The target was a YCII-related domain-containing protein from Helicobacter: MANLFIIEVNYTASLEVIDSIVGEHRAYLAKGYEQGFLLASGPRNPKTGGIIIGRFPSLESVQEFTKNDPYNLKNAATYNIIEFSPVLHNEAINGFCGK

The starting binder was a nanobody (VHH), numbered sequentially along its chain: QVQLQESGGGLEQPGGSLRLSCATSGVDISFHIMGWYRQAPGKQRELVATFNAIGITKYADFVEGRFTISRDNAKNTVYLQMNGLRPEDTAVYYCHAKEFDYSTLKDEDYWGQGTQVTVSS

Predicted complex (target, then binder):
């Protein structure tokens, strides 16, 4: 059974600055979707940040992932990382839960 | 060190079947894009099939439903089941692993030595 990670992206810059970076941010995330690491991501409501959900080999790998996020590289966000065990999950995401 | 070792190639008649295996070490295939490529004499290496870390597959058009890529994560092994073999499938088949390294922001490609598949005409 593999653990999932929730990455809370907390904006520290104005939404105008965030909007100027979001294209690069989403291009960076596309690699994670291509590899099969990322399940879903998007802005929070209210739009004070975003959420990224994925499967990673370790906490260290999540930390490297967030370090190289364009939002982080441009000092526009901070991150909180939550790891959890998906002991119950929908079959649609079996690939993310060690199946 | 990443190592990919193919096996299961050989000589077959048209319409026959072969199952290729790729034993891997130094890599966790449940976190990589894995694939099979082939190269016939005098031709460029071409994609046959891939899957990503969660098992989403892609096939080249020429496969026409005849081949199936699969994996056994517990054995760290990738397979290519080849059915309905044709003389045109004659080639060296290579196992491939692709890793995107988030610390260097670079793709890394690893290749096996290849296994020969020959389909008589």
């Amino acid at each position: 059974m593999a653990n999932l990670f929730i990455i809370e992206v907390n904006y520290t810059a104005s939404l105008e600055v965030i909007d100027s970076i979001v294209g690069e941010h989403r291009a960076y995330l596309a690699k994670g979707y291509e590899q099969g690491f990322l399940l879903a991501s998007g802005p929070r409501n209210p739009k004070t940040g975003g959420i990224i959900i994925g499967r990673f080999p370790s906490l260290e790998s999540v930390q490297e992932f967030t370090k190289n996020d364009p939002y982080n590289l441009k000092n526009a966000a901070t991150y909180n990382i939550i790891e959890f065990s998906p002991v119950l999950h929908n079959e649609a995401i079996n690939g993310f839960c060690g199946k | 060190q990443v190592q990919l070792q193919e096996s299961g190639g050989g000589l077959e008649q048209p319409g026959g079947s072969l199952r290729l295996s790729c034993a891997t070490s130094g890599v966790d295939i449940s976190f990589h894009i894995m694939g099979w490529y082939r190269q016939a004499p005098g031709k460029q290496r071409e994609l046959v099939a891939t899957f990503n870390a969660i098992g989403i597959t892609k096939y080249a058009d020429f496969v026409e439903g005849r081949f199936t890529i699969s994996r056994d994560n517990a054995k760290n092994t990738v397979y290519l089941q080849m059915n309905g073999l044709r003389p045109e499938d004659t080639a060296v088949y290579y196992c491939h692993a692709k890793e995107f390294d988030y610390s260097t922001l670079k793709d890394e490609d690893y290749w096996g030595q290849g296994t020969q598949v020959t389909v008589s005409s």

The site was largely helical, taking in target residues Tyr28, Lys31 to Gln35, Glu64, Phe65, Asn68, Gly95 and Phe96. Loops contributed Gly36, Phe37 and Arg55 to Pro57. The nanobody met this surface with its three binding loops, CDR1, CDR2 and CDR3, and each design substituted nanobody residues in the best design so far. All structures and binding effects described here were computed, not measured.

The first design changed phenylalanine 31 to arginine in CDR1, where the ring had rested against target Phe37, Arg55, Phe56 and Pro57. Predicted affinity decreased sharply, and no reliable binding arrangement emerged. A positive charge probably suited neither this largely nonpolar patch nor the nearby target Arg55.

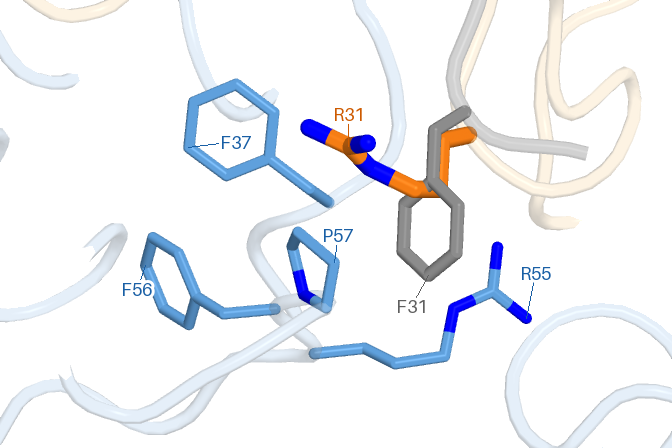
Phenylalanine 31 to arginine beside target Phe37, Arg55, Phe56 and Pro57, with the old side chain gray, the new one orange and target residues blue. Throughout, dashed lines are the polar contacts of just the one model drawn; the description keeps to bonds found in a majority of the models.

The next design combined phenylalanine 31 to tryptophan, alanine 53 to serine and phenylalanine 100 to tyrosine. In CDR2, Ala53 had lain against target Gly36 and Phe37 and made a backbone hydrogen bond with Gln35; in CDR3, Phe100 had touched target Lys31 and Gln35. The modelled interaction got stronger, making this the best design so far. Trp31 covered the same patch as before, Ser53 added hydrogen bonds to target Arg55 and the Gln35 backbone, and the backbones of Trp31 and Tyr100 bonded to Gln35. A broader ring and extra hydrogen bonds may both have helped, but their shares could not be separated.

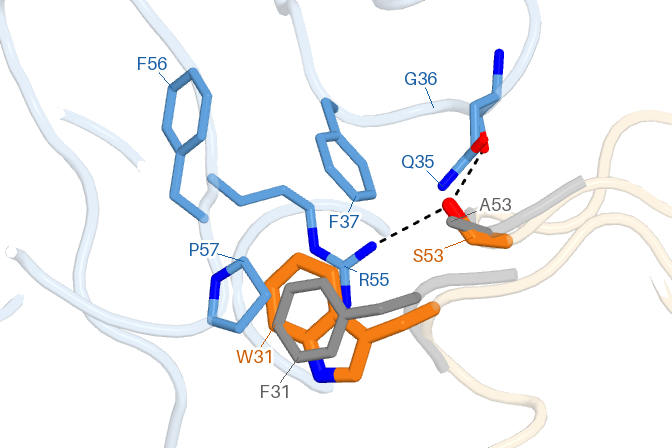
Phenylalanine 31 to tryptophan and alanine 53 to serine, with target Gln35 to Phe37 and Arg55 to Pro57.

Isoleucine 33 to proline altered a CDR1 residue that leaned on target Glu34 and Gln35. The predicted loss was large, leaving the nanobody's placement uncertain. Proline restricts the backbone and lacks an amide hydrogen, so it may have distorted the loop as well as removing isoleucine's contacts.

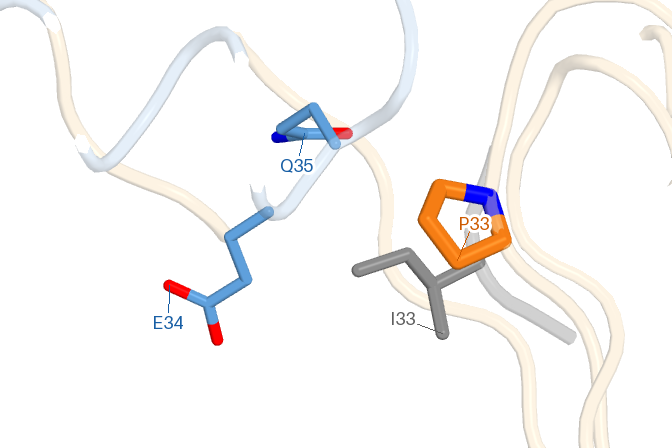
Isoleucine 33 to proline, near target Glu34 and Gln35.

In CDR3, tyrosine 102 to histidine was joined by leucine 105 to threonine and aspartate 107 to serine. Tyr102 had nestled among target Tyr28, Gly32 and Phe65, hydrogen-bonding to the Tyr28 and Gly32 backbones and, through its own backbone, to Asn68. Leu105 had touched target Asn68, and Asp107 had formed a salt bridge with target Lys31. The modelled interface deteriorated severely, with no dependable complex. Reduced nonpolar surface and the missing charge were both plausible causes.

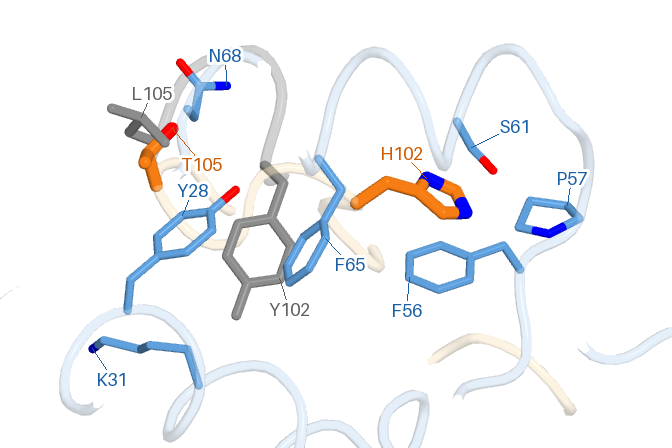
Tyrosine 102 to histidine and leucine 105 to threonine, with target residues including Tyr28, Phe65 and Asn68.

Another design made the substitutions asparagine 52 to tryptophan, tyrosine 102 to leucine and serine 103 to threonine. Besides Tyr102 in its aromatic pocket, these affected Asn52, which bonded to the target's Glu34 backbone and touched Gln35, and Ser103, which lay against target Glu64. Predicted affinity fell steeply, and the complex could not be modelled with confidence. Crowding at 52 or removal of the ring at 102 could have been responsible.

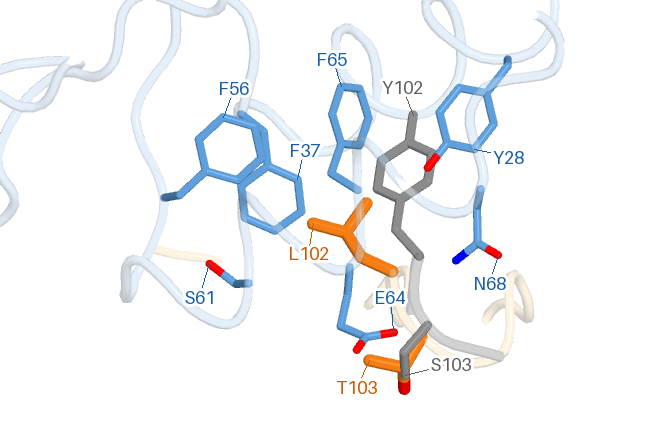
Tyrosine 102 to leucine and serine 103 to threonine, with target residues including Tyr28, Phe37, Glu64 and Phe65.

Serine 53 to tyrosine, made alone, replaced the small side chain bonded to target Arg55 and the Gln35 backbone. It was expected to hurt greatly and gave no trustworthy arrangement. Tyrosine also has a hydroxyl, but probably held it too far out to reproduce serine's close backbone contact.

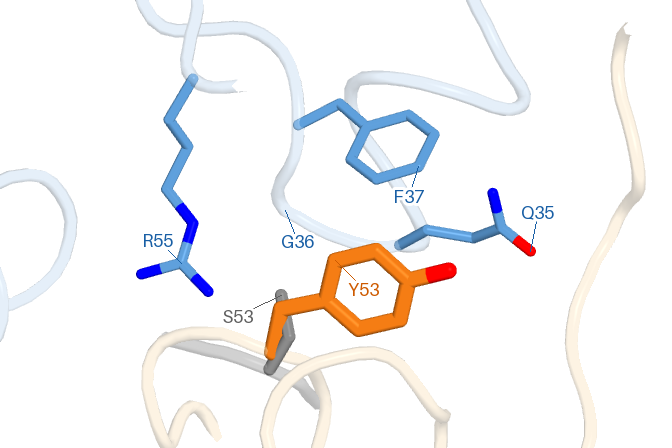
Serine 53 to tyrosine, among target Gln35, Gly36, Phe37 and Arg55.

Serine 53 to glutamate put an acid at the same spot, next to target Gln35 and Arg55. The modelled interaction became much weaker, with no settled placement. Although glutamate can pair with arginine, it is longer than serine and cannot donate a hydrogen bond to a backbone carbonyl, which may have mattered more.

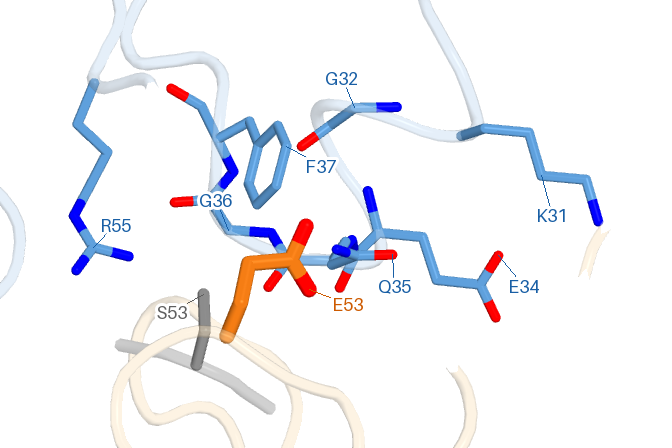
Serine 53 to glutamate, laid onto the earlier design's pose, with target residues including Gln35 and Arg55.

Glutamate 99 to leucine changed a CDR3 residue that only grazed target Gln35 and Phe37. Predicted affinity increased, and Leu99 was carried forward. It settled against both residues, and neighbouring Lys98 regained a salt bridge with target Glu34 seen in the starting design, although Asn52 lost its contact with Gln35. A nonpolar side chain probably suited the Phe37 ring better than a charge that was costly to strip of water.

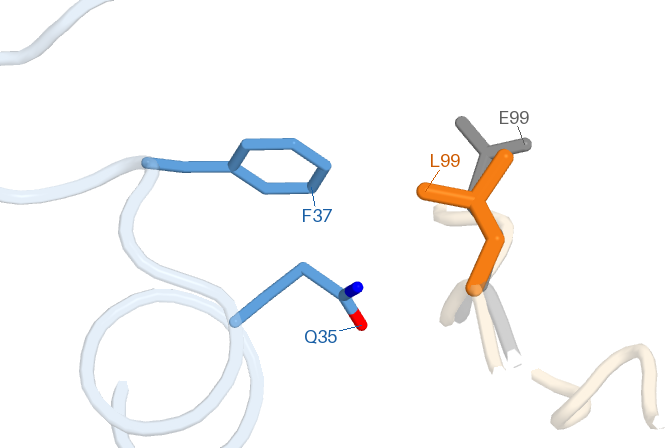
Glutamate 99 to leucine, beside target Gln35 and Phe37.

Asparagine 52 to threonine was then combined with serine 53 to tyrosine and serine 103 to arginine. Asn52 and Ser53 had bonded to the target backbone from Glu34 to Gly36, and Ser103 had touched target Glu64. A large predicted loss followed, without a credible complex. Tyr53 had been damaging alone and might have sufficed, so little could be learned about the other substitutions.

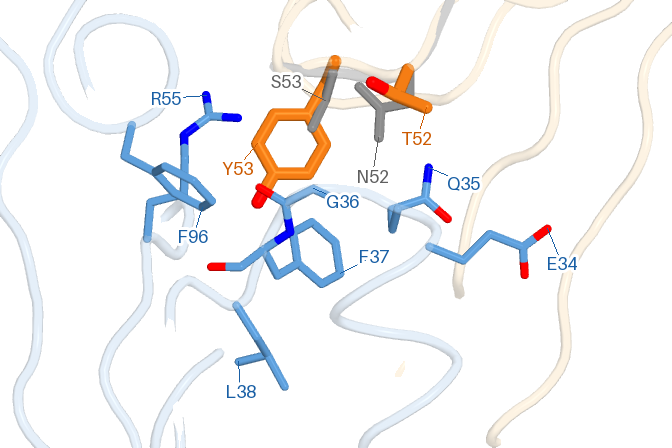
Serine 53 to tyrosine and asparagine 52 to threonine, laid onto the earlier design's pose, with target residues including Glu34 to Phe37 and Arg55.

The following design took serine 53 to alanine, leucine 99 to arginine and tyrosine 102 to phenylalanine. Ser53 and Tyr102 had both offered hydroxyls to the target backbone, while Leu99 had covered target Gln35 and Phe37. The modelled interface deteriorated. Ala53 kept only its backbone bond, Arg99 scarcely reached Gln35, and Phe102 stayed in the pocket without the hydroxyl's bonds. The salt bridge from Asp107 to target Lys31 also disappeared. Any of these losses could have contributed.

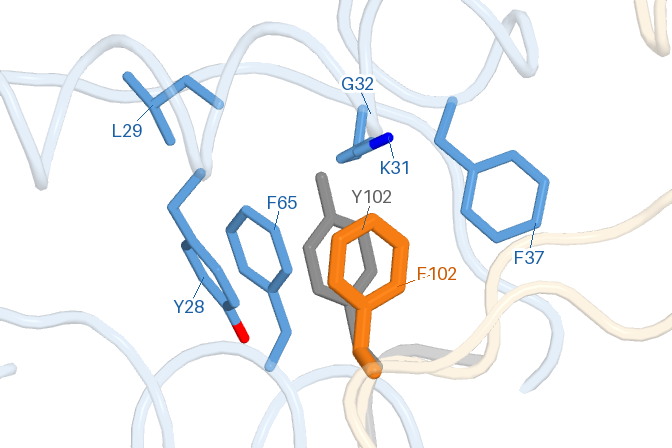
Tyrosine 102 to phenylalanine, with target Tyr28, Leu29, Lys31, Gly32, Phe37 and Phe65.

Isoleucine 33 to asparagine placed a polar group where isoleucine had met target Glu34 and Gln35. Predicted affinity dropped markedly. Asn33 touched Gln35 and made a backbone bond to it, but no longer contacted Glu34. The Lys98 salt bridge vanished, as did the contacts of Trp31 and Leu99 with Gln35, suggesting that isoleucine's nonpolar bulk had helped to position its neighbours.

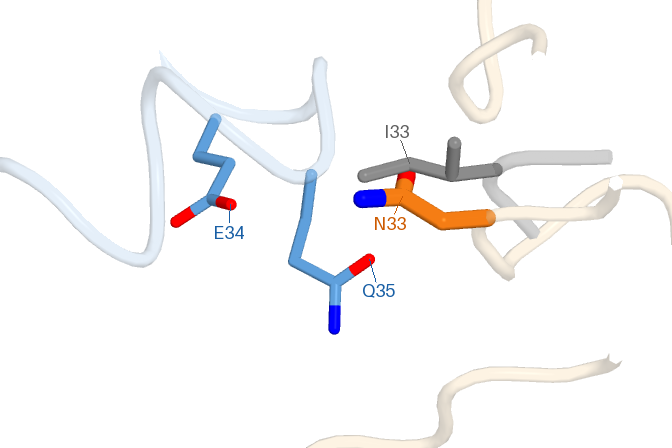
Isoleucine 33 to asparagine, near target Glu34 and Gln35.

Isoleucine 33 to phenylalanine came next, together with lysine 98 to glycine and tyrosine 102 to tryptophan. Ile33 and Lys98 had both engaged target Glu34 and Gln35, and Tyr102 had occupied the pocket between target Tyr28, Phe37 and Phe65. The modelled interaction got weaker. Phe33 preserved isoleucine's contacts, but Gly98 lost the salt bridge and a backbone bond. Trp102 reached target Lys31 and Glu64 while giving up Phe37 and the hydroxyl's bonds. The missing lysine was one plausible, unisolated cause.

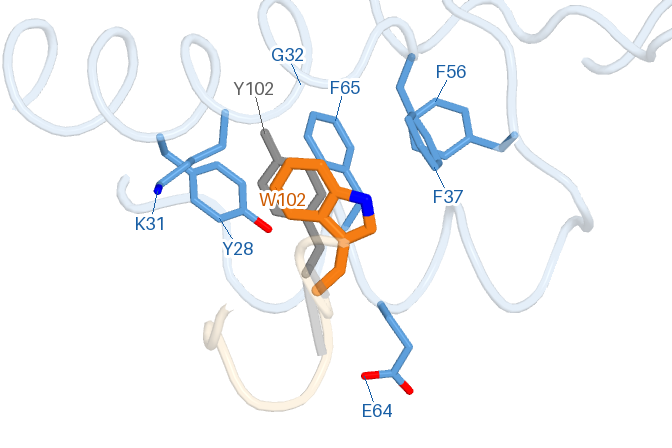
Tyrosine 102 to tryptophan, with target residues including Tyr28, Lys31, Glu64 and Phe65.

Tyrosine 102 to leucine, this time alone, removed the ring lying against target Tyr28, Gly32, Phe37 and Phe65. The predicted loss was severe. Leu102 still touched Phe37 and Phe65 but shifted toward target Phe56 and Ser61, leaving Tyr28 and Gly32. Leu99 lost its contacts, and Lys98 came close to the like charge of target Lys31. Nonpolar character was apparently insufficient without a ring to span the pocket.

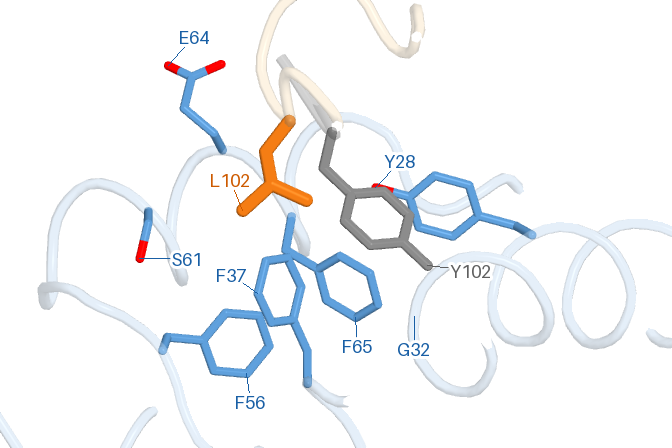
Tyrosine 102 to leucine, with target residues including Tyr28, Gly32, Phe37, Phe56, Ser61 and Phe65.

A further design combined histidine 32 to phenylalanine, tyrosine 102 to phenylalanine and aspartate 109 to glutamate. His32 in CDR1 had only brushed target Gln35, Tyr102 had filled its pocket, and Asp109 in CDR3 had made no steady contact. The modelled interface improved, and this became the best design so far. Phe102 kept the ring contacts and added target Lys31, and Asn52 touched Gln35 again, while Phe32 and Glu109 remained peripheral and the Asp107 salt bridge was lost. The contacts did not clearly explain the gain, but the hydroxyl at 102 appeared dispensable.

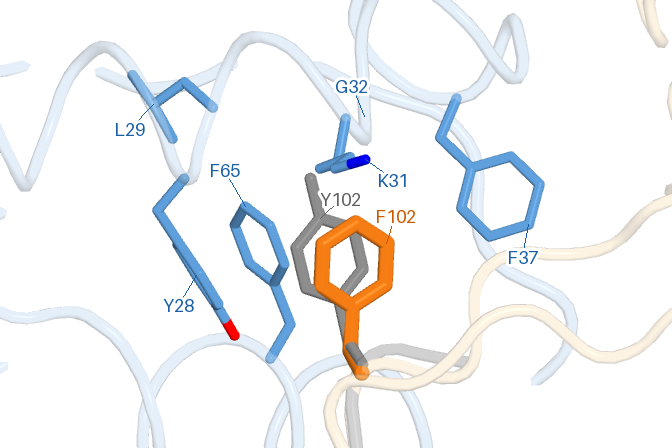
Tyrosine 102 to phenylalanine, among target residues including Tyr28, Lys31, Gly32, Phe37 and Phe65.

Phenylalanine 32 to isoleucine, phenylalanine 102 to valine and serine 103 to proline were tried together. The old residues had respectively skimmed target Gln35, filled the pocket and touched target Glu64. Predicted affinity decreased greatly. Ile32 and Pro103 made much the same contacts, but Val102 lay against only target Glu64 and Phe65, and Trp31 and Ser53 each lost a hydrogen bond. The underfilled pocket was a likely contributor, as with leucine.

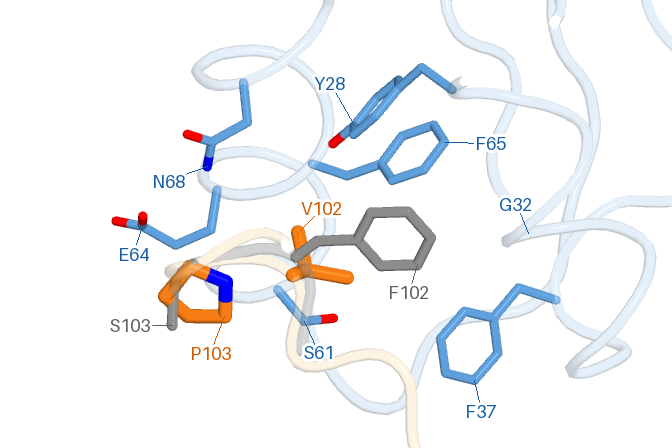
Phenylalanine 102 to valine and serine 103 to proline, with target residues including Tyr28, Phe37, Glu64 and Phe65.

Serine 103 to alanine removed a hydroxyl beside target Glu64. Predicted affinity was essentially unchanged, and serine was retained. Ala103 kept the contact and added a backbone bond to target Asn68, so the hydroxyl seemed to contribute little.

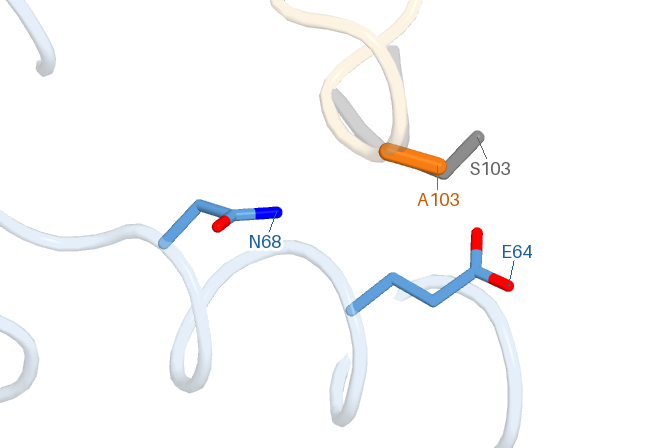
Serine 103 to alanine, near target Glu64 and Asn68.

Tyrosine 100 to phenylalanine altered a residue that rested on target Lys31 and bonded through its backbone to Gln35. The modelled interaction held about level, and tyrosine stayed. Phe100 made the same contacts, suggesting that the earlier gain involving Tyr100 owed more to positions 31 or 53.

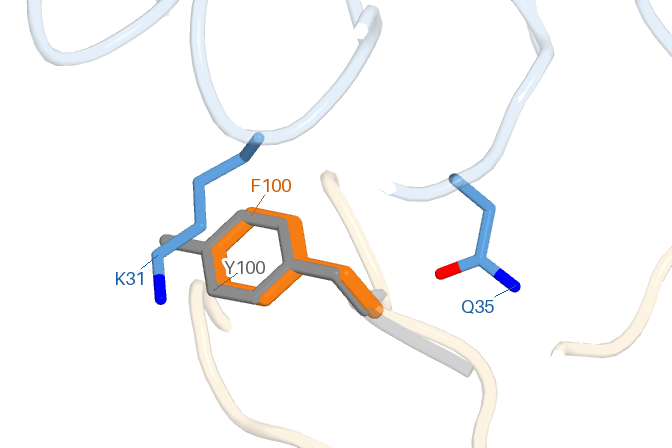
Tyrosine 100 to phenylalanine, beside target Lys31 and Gln35.

Serine 30 to asparagine changed a CDR1 residue in marginal contact with target Arg55. There was no appreciable predicted gain or loss, and serine was kept. Asn30 made a backbone bond to Arg55, but such a bond at the rim may have been worth little in competition with water.

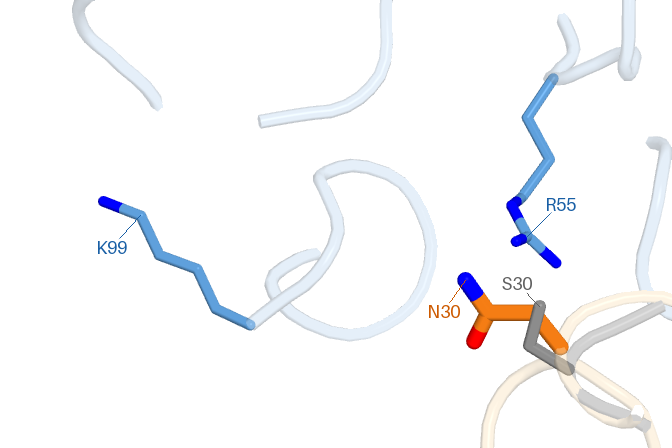
Serine 30 to asparagine, with target Arg55 and Lys99.

Tryptophan 31 to phenylalanine was combined with serine 53 to tyrosine and leucine 105 to lysine. Trp31 had covered target Phe37 and Arg55 to Pro57, Ser53 had bonded to target Gln35, Gly36 and Arg55, and Leu105 had touched target Asn68. The modelled interaction got far weaker. Of its patch, Phe31 retained only Pro57, and Lys105 made only glancing contacts. Tyr53 lay against Gly36, Phe37 and Arg55 and still bonded to Arg55, but lost serine's side-chain bonds to the target backbone. It may have displaced the ring at 31, although no single cause was isolated.

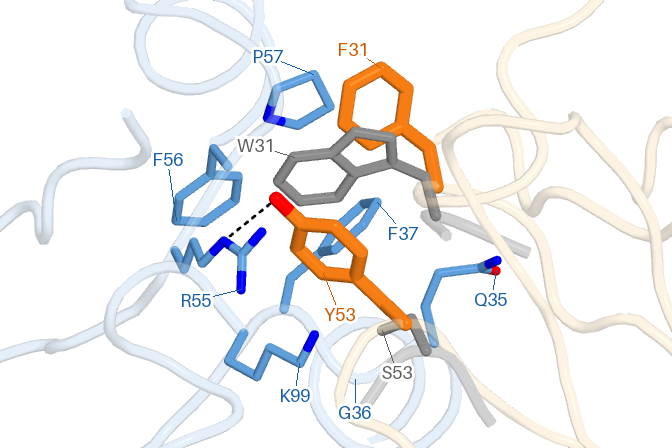
Serine 53 to tyrosine and tryptophan 31 to phenylalanine, with target residues including Gln35 to Phe37 and Arg55 to Pro57.

The best design overall carried Trp31, Phe32, Ser53, Leu99, Tyr100, Phe102 and Glu109. Its interface was modelled with confidence, and its predicted affinity was far above that of the starting design.

Its sequence was: QVQLQESGGGLEQPGGSLRLSCATSGVDISWFIMGWYRQAPGKQRELVATFNSIGITKYADFVEGRFTISRDNAKNTVYLQMNGLRPEDTAVYYCHAKLYDFSTLKDEEYWGQGTQVTVSS

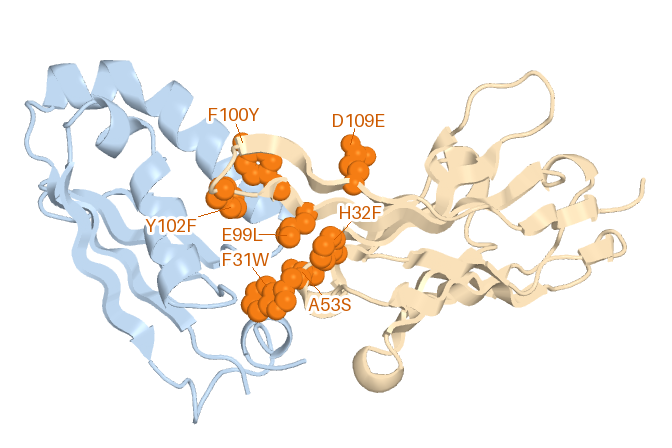
The final complex, with the target pale blue, the binder pale orange and side chains that differ from the start shown as orange spheres.

For this target, the predictions favored a nanobody with aromatic rings on either side of target Phe37: tryptophan at 31, reaching Arg55 to Pro57, and phenylalanine or tyrosine at 102, spanning the pocket lined by Tyr28, Gly32 and Phe65. They favored nonpolar Ile33 and Leu99 against target Gln35, and a small serine at 53 to hydrogen-bond with the target backbone and Arg55. Asn52 and Lys98, which engaged target Glu34, and Ile54, which reached Gly95 and Phe96, were part of the best interface, though never tested singly. Positions 30, 100 and 103 tolerated conservative substitutions. The predictions argued against arginine at 31, proline or asparagine at 33, tyrosine or glutamate at 53, a charge at 99, and an aliphatic side chain in place of the ring at 102.